# Refining a nanobody against a Lactobacillales methyltransferase domain-containing protein

Target sequence, possibly one domain of the full protein: YSILISKIIEIIKKYEIKTKNNVIDVGTGEGYILNEISKTFLGENEFLGIDIAKEGVKKAAKSYKNINWLVADLADIPVMNGNVDFLINVLSPSNYDEFKRVLDKEGKLIKIIPNSDYFYQFPLFI

Starting nanobody: QVQLVESGGGLVQPGRSLRLSCAASGYEYVVIIMAWYRQAPGKQRELVASITADGDTNYADSVKGRFTISRDNGKNTVYLQMNSLKPEDTAVYYCNVPILGYWGQGTQVTVSS

The two are predicted to dock like this:
């Protein structure tokens, strides 16, 4: 995970224009990756982890109290249109219509797709 | 559908107290940062107070020592206890969940002799 986390952080730093960004992780599981990313951006950035799996989200919320956590279905993400600056989706199902809806016009999708060998190949959706 | 419902606003004399509440609904499970903002006529909306899921608080300098934000564990409800109210606290007070982008309709607080 450390190489993957470092790449996500690098992409966020490259495209970060605002001092205060809304960063969501769709398919956050137990929240480890999002929590590690959040440590680099201590300050005014806001972080939200979303997963349909209630028990994983509960564990994340007990473990990482400085981050927002939410149980939700990808079919109806309970986030207003255009409110997201960075959407992270790591090795989990996607709903690109919902992703486009919640992303700001200048927002970035960081989608991690498995390669046959490694996680080092990241499509960046702009 | 996410909904935020504010209550507790009103007309009070200077030096008195009000308690605002905000109930969030439309989620199955949520642990989120919630905030109170206010907007006086002709002014920009400003942050008043925020509270994290674990109870860490942040306040605007203009309300420190007079206002207290709190939350009900096990419910998605936050409160703003407003003591020693001043005429400059007159505003519409909004509940907000910043990361989600939802706002309540607001509740009017008027502090007047």
């Amino acid at each position: 995970y450390s190489i993957l986390i470092s790449k996500i952080i690098e992409i966020i730093k490259k495209y970060e224009i605002k001092t205060k960004n809304n960063v969501i992780d769709v398919g956050t599981g137990e929240g480890y990756i999002l929590n590690e990313i959040s440590k680099t951006f201590l300050g005014e950035n806001e972080f939200l982890g979303i997963d349909i799996a209630k028990e994983g989200v509960k564990k994340a919320a007990k473990s990482y109290k400085n981050i927002n956590w939410l149980v939700a279905d990808l079919a109806d993400i309970p986030v207003m249109n255009g409110n997201v600056d960075f959407l992270i989706n790591v090795l989990s199902p996607s709903n690109y219509d919902e992703f486009k809806r919640v992303l700001d016009k200048e927002g970035k999708l960081i989608k991690i797709i498995p390669n046959s060998d490694y996680f080092y190949q990241f499509p960046l959706f702009i | 559908q996410v909904q935020l419902v504010e209550s507790g606003g009103g007309l009070v004399q200077p030096g008195r107290s009000l308690r605002l509440s905000c109930a969030a609904s439309g989620y199955e499970y949520v642990v989120i940062i919630m905030a109170w903002y206010r907007q006086a006529p002709g002014k920009q909306r400003e942050l008043v107070a925020s509270i994290t899921a674990d109870g860490d608080t942040n306040y605007a300098d203009s309300v420190k020592g007079r206002f207290t934000i709190s939350r009900d564990n096990g419910k998605n409800t936050v409160y703003l206890q407003m003591n020693s109210l001043k005429p400059e606290d007159t505003a519409v007070y909004y509940c907000n969940v910043p990361i989600l982008g939802y706002w309540g309709q607001g509740t009017q607080v008027t502090v007047s002799s």

The site centres on a target strand running from Asn68 to Val71. On one side is a helix carrying Val57, Lys58 and Ala61. On the other are strand residues Asn22, Ile24, Glu46 and Leu48, and a loop spanning Asp76 to Asn83. The nanobody's CDR1 loop lies along the central strand and helix, while CDR3 covers the other side.

Numbering is sequential along each chain and follows no antibody scheme. All structures and outcomes here are computed predictions, not measurements. Each variant is built on, and compared with, the incumbent: the best design so far.

1. Three binder replacements come together: aspartate 54 to glycine, proline 98 to aspartate and isoleucine 99 to leucine. Asp54 touches target Lys65, and the backbones of Pro98 and Ile99 hydrogen-bond to target Asn83. Ile99 also nestles among target Asn22, Ile24, Glu46, Leu48 and Asn68. The variant ranks far lower. It has no reliable predicted placement, and no single replacement can be blamed.

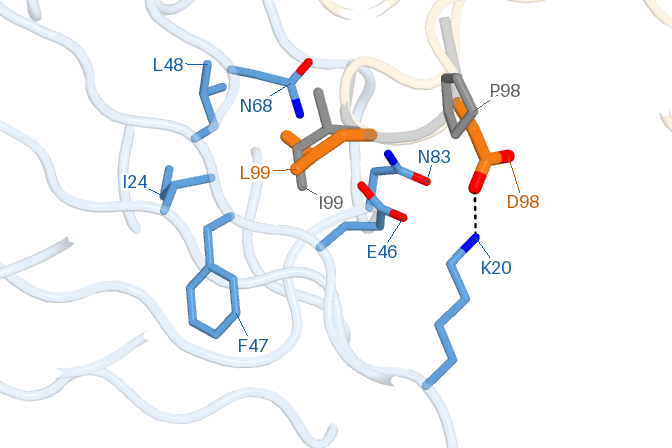
Isoleucine 99 to leucine and proline 98 to aspartate near target Glu46, Leu48 and Asn83, with old side chains gray, new ones orange and target residues blue. In every panel, a dashed line is a polar contact in that particular model; the text counts only contacts that most of the models share.

2. Threonine 52 to asparagine alters a CDR2 residue that only grazes target Lys65. The ranking is essentially unchanged, and the incumbent stays. Asn52 makes no lasting contact, suggesting a peripheral position.

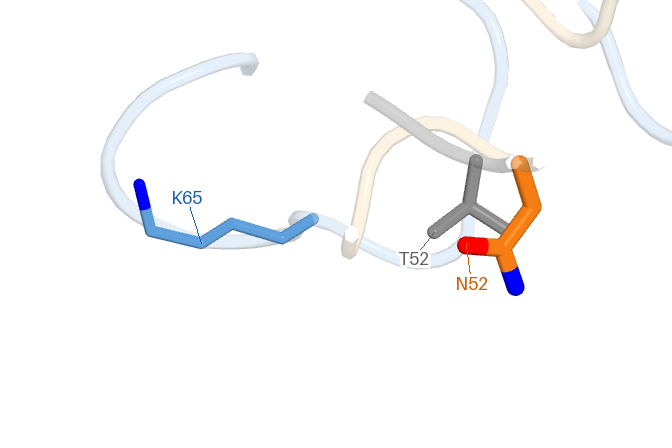
Threonine 52 to asparagine, with target Lys65.

3. Isoleucine 99 to glutamine, on its own, changes the side chain lying against target Ile24, Leu48 and their neighbours. This is expected to hurt badly. No dependable complex emerges, perhaps because a flexible polar amide suits this partly nonpolar patch poorly.

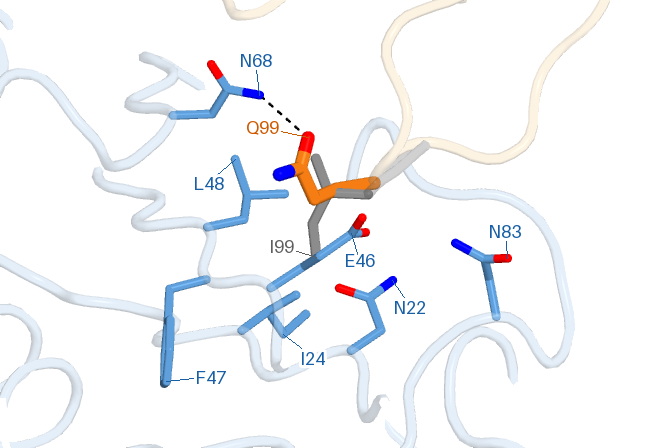
Isoleucine 99 to glutamine, with target Ile24, Glu46 and Leu48.

4. This variant combines glutamate 28 to tyrosine, aspartate 54 to glutamate and isoleucine 99 to tyrosine. Glu28 brushes target Lys54 and Val71, Asp54 meets target Lys65, and Ile99 fills the patch around target Leu48. It ranks much lower, and its placement is uncertain. A ring may be too bulky at 99, though the other replacements could contribute.

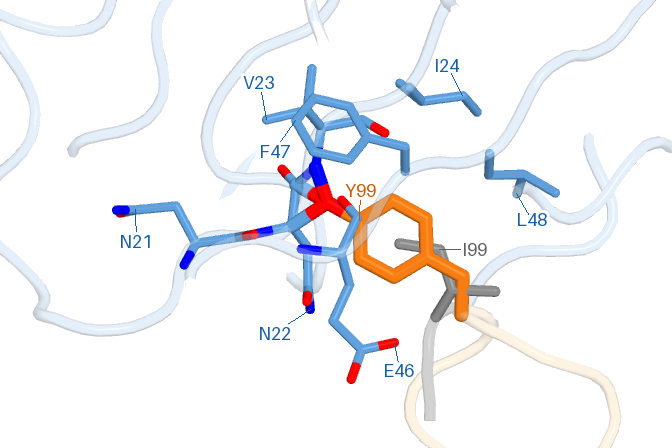
Isoleucine 99 to tyrosine, with target Asn22, Ile24 and Leu48.

5. Isoleucine 99 to threonine puts a smaller branched residue against target Asn22, Ile24, Glu46, Leu48 and Asn68. The result ranks lower. Thr99 keeps the backbone bond to target Asn83 and touches Glu46, Phe47 and Leu48, but loses the others. It probably fills the patch less completely.

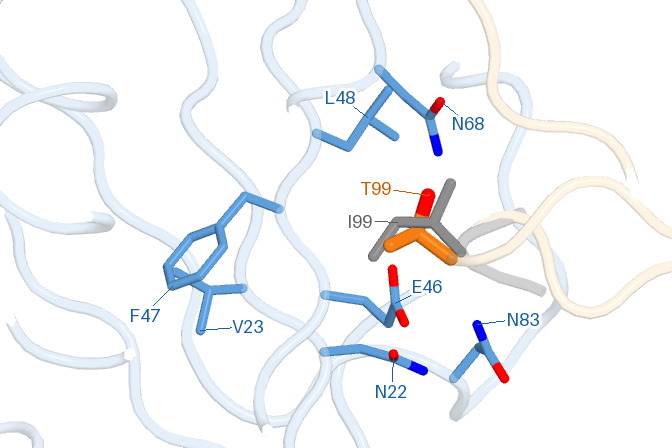
Isoleucine 99 to threonine, with target Glu46, Phe47 and Leu48.

6. Proline 98 to tryptophan replaces a CDR3 residue whose backbone bonds to target Asn83. The replacement is expected to hurt. Trp98 leans on target Glu46 and loses that bond, while contacts in CDR1 also shift. Proline's rigidity may help hold CDR3 in shape.

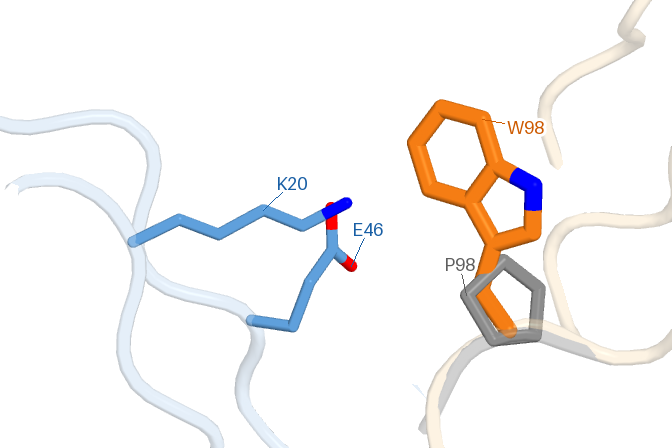
Proline 98 to tryptophan, with target Lys20 and Glu46.

7. Next come isoleucine 33 to glutamine, isoleucine 99 to proline and tyrosine 102 to serine. Ile33 contacts target Asn68, Ile99 the patch around target Leu48, and Tyr102 target Pro78, Val79 and Met80. The combination ranks far lower. With no trustworthy placement, the cause is unclear, although two broad CDR3 contacts are altered at once.

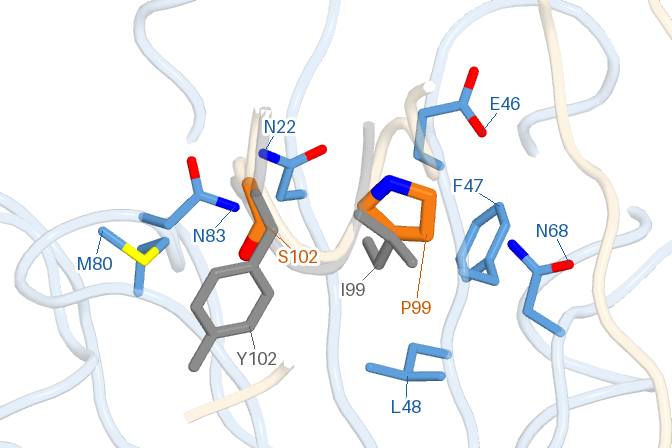
Isoleucine 99 to proline and tyrosine 102 to serine, with target Leu48, Met80 and Asn83.

8. Valine 31 to methionine lengthens a CDR1 residue that touches target Ala61 and pairs backbones with target Trp69. The variant ranks higher and becomes the incumbent. Met31 keeps both interactions and also rests against target Lys65 and Trp69, so its reach probably helps. Nearby, binder Tyr27 gains a hydrogen bond to target Asp76 and binder Glu28 a salt bridge to target Lys54, while binder Tyr29 loses contacts.

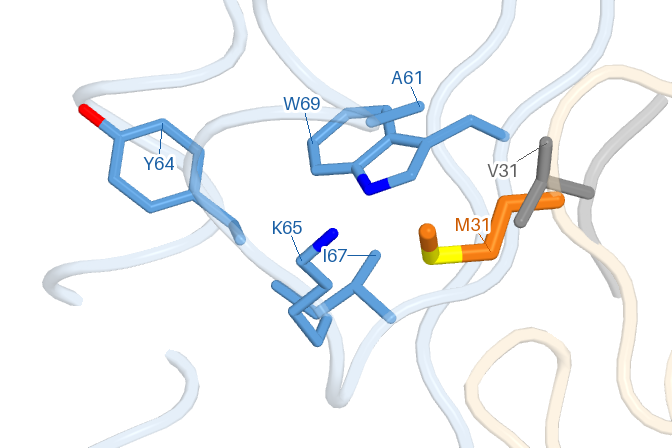
Valine 31 to methionine, with target Ala61, Lys65 and Trp69.

9. Isoleucine 32 to asparagine changes a residue now in light contact with target Asn68 and Trp69. It ranks lower. Asn32 still skims Asn68, but several neighbouring CDR1 contacts disappear, hinting that isoleucine supports the loop.

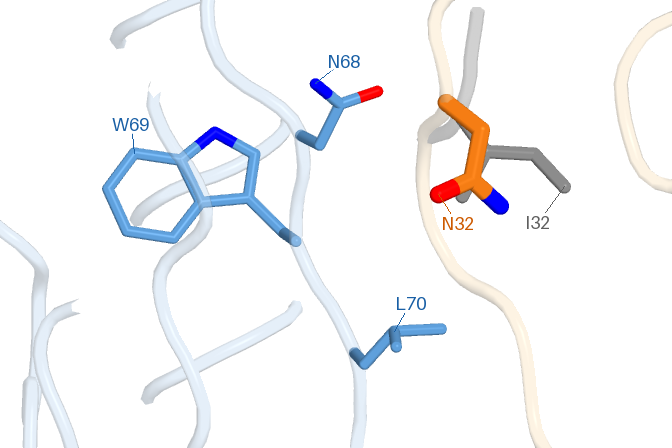
Isoleucine 32 to asparagine, with target Asn68, Trp69 and Leu70.

10. Isoleucine 33 to threonine affects a residue that rests on target Asn68 and bonds to it through the backbone. This is expected to help, and it is carried forward. Thr33 keeps the backbone bond and adds another hydrogen bond to Asn68. A small hydroxyl-bearing side chain likely suits that amide better than a hydrocarbon does.

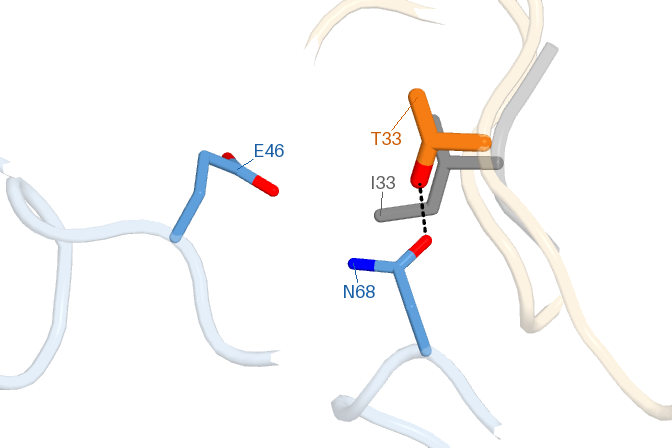
Isoleucine 33 to threonine, with target Glu46 and Asn68.

11. Isoleucine 32 to asparagine is tried on the new incumbent, where Ile32 sits against target Asn68. The variant ranks far lower. Asn32 makes only glancing contacts, and binder Met31 loses its packing against target Lys65 and Trp69. Again, the nonpolar residue seems to position its neighbours.

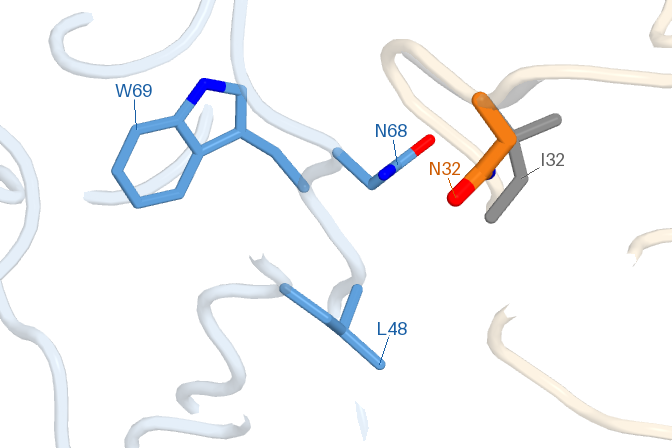
Isoleucine 32 to asparagine, with target Leu48, Asn68 and Trp69.

12. This variant joins glutamate 28 to aspartate, methionine 31 to tyrosine and aspartate 54 to glycine. Glu28 has a salt bridge to target Lys54 and a backbone bond to target Val71. Met31 touches target Ala61, Lys65 and Trp69, and Asp54 also meets that lysine. Together they rank higher, and all three enter the incumbent. Tyr31 spreads across target Val57, Lys58, Ala61 and Trp69, keeping its backbone bond, while Asp28 and Gly54 hardly reach the target. The ring is a plausible cause, but this variant does not isolate it.

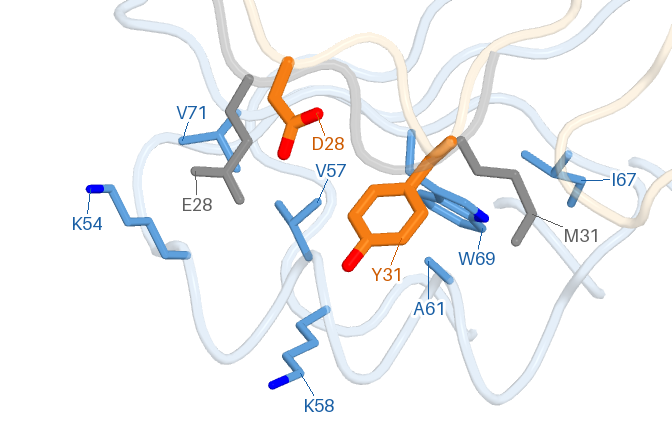
Methionine 31 to tyrosine and glutamate 28 to aspartate, with target Lys54, Val57, Lys58 and Trp69.

13. Glycine 54 to threonine accompanies isoleucine 99 to serine and glycine 101 to leucine. Gly54 grazes target Lys65, Ile99 occupies the patch around target Leu48, and Gly101 skims target Met80 and Asn83. The set is expected to hurt greatly. Thr54 and Leu101 firm up those light contacts, but Ser99 retains only target Asn68, and binder Thr33 loses its added hydrogen bond. The vacated patch is the likeliest explanation.

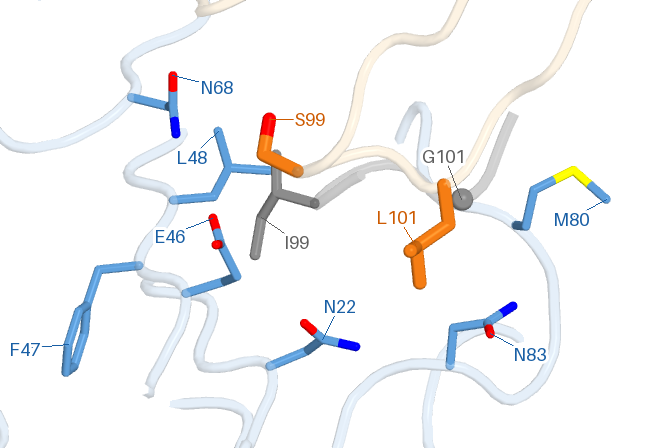
Isoleucine 99 to serine and glycine 101 to leucine, with target Leu48, Asn68 and Met80.

14. Threonine 52 to asparagine returns, with Thr52 now lacking any consistent target contact. The variant ranks about level and is not kept. Asn52 just reaches target Lys65, apparently too lightly to matter.

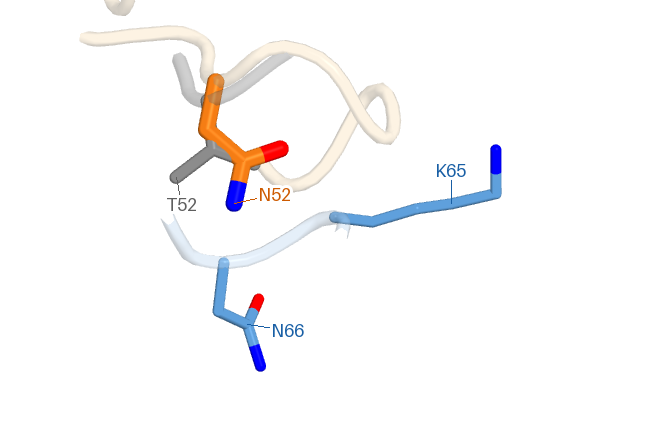
Threonine 52 to asparagine, with target Lys65 and Asn66.

15. Tyrosine 31 to methionine restores an earlier residue where the ring meets target Val57, Lys58, Ala61 and Trp69. It ranks lower. Met31 holds only Ala61 and the backbone bond to Trp69, and a new salt bridge from binder Asp28 to target Lys54 does not compensate. This single replacement supports a contribution from tyrosine itself.

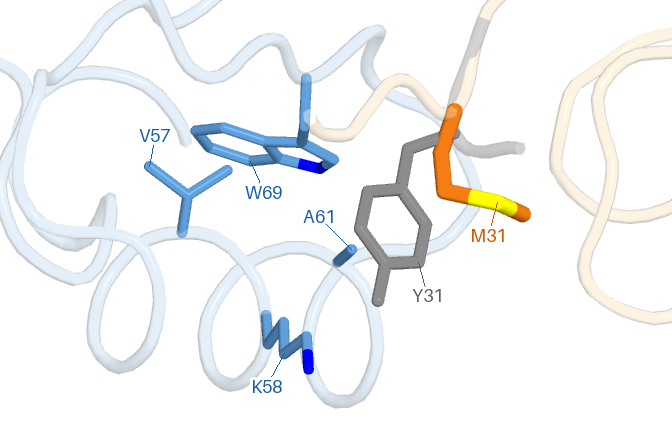
Tyrosine 31 to methionine, with target Val57, Lys58, Ala61 and Trp69.

16. Valine 30 to glycine, tyrosine 31 to phenylalanine and aspartate 56 to asparagine come together. Val30 has no stable target contact, Tyr31 spans the target helix and Trp69, and Asp56 brushes target Asn66. The ranking scarcely moves, so the incumbent stays. Phe31 keeps target Ala61 and Trp69 but loses Val57 and Lys58. The aromatic ring may matter more than the hydroxyl or those extra contacts, though the accompanying replacements blur the comparison.

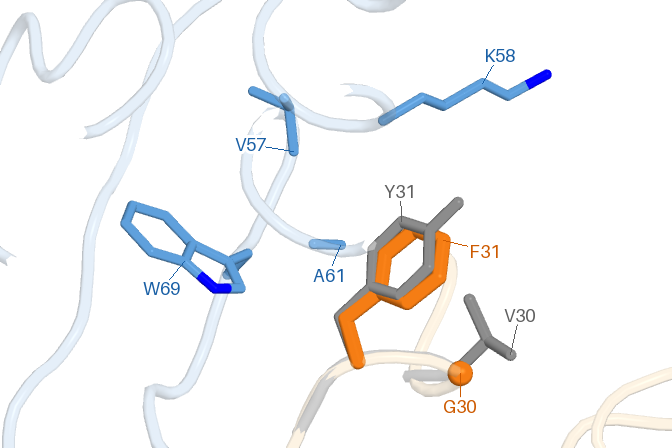
Tyrosine 31 to phenylalanine and valine 30 to glycine, with target Ala61 and Trp69.

The best design overall is variant 12, which ranks far higher than the start and has a confidently predicted interface. Its new residues are Asp28, Tyr31, Thr33 and Gly54.

Final nanobody: QVQLVESGGGLVQPGRSLRLSCAASGYDYVYITMAWYRQAPGKQRELVASITAGGDTNYADSVKGRFTISRDNGKNTVYLQMNSLKPEDTAVYYCNVPILGYWGQGTQVTVSS

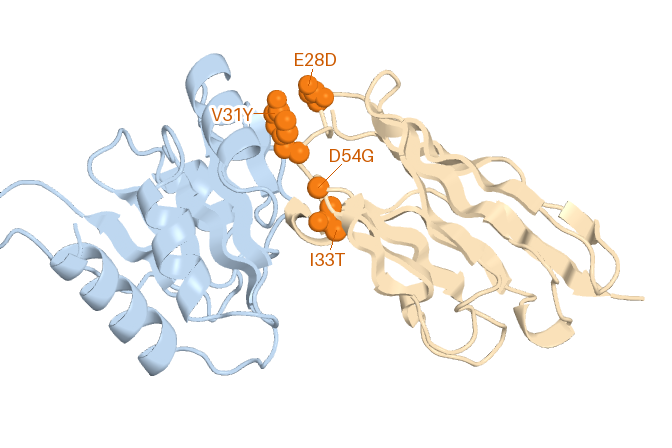
The final complex, with the target pale blue, the binder pale orange and side chains that differ from the start as orange spheres.

In the binder's CDR1, the predictions favor an aromatic residue at 31, against target Ala61 and Trp69, and threonine at 33, hydrogen-bonded to target Asn68. Between them, nonpolar Ile32 is preferred to asparagine. In the final model, it and binder Tyr27 both touch target Leu70.

In CDR3, they favor keeping Pro98 and especially Ile99, whose branched hydrocarbon appears to fit the patch around target Leu48. Binder Leu100 pairs backbones with target Met80, and binder Tyr102 covers target Pro78 to Met80, though neither is tested alone.

The changes to avoid are asparagine at 32, tryptophan at 98 and the loss of isoleucine at 99: every variant altering that position ranks lower, including glutamine and threonine on their own. CDR2 appears to add little to the predicted binding.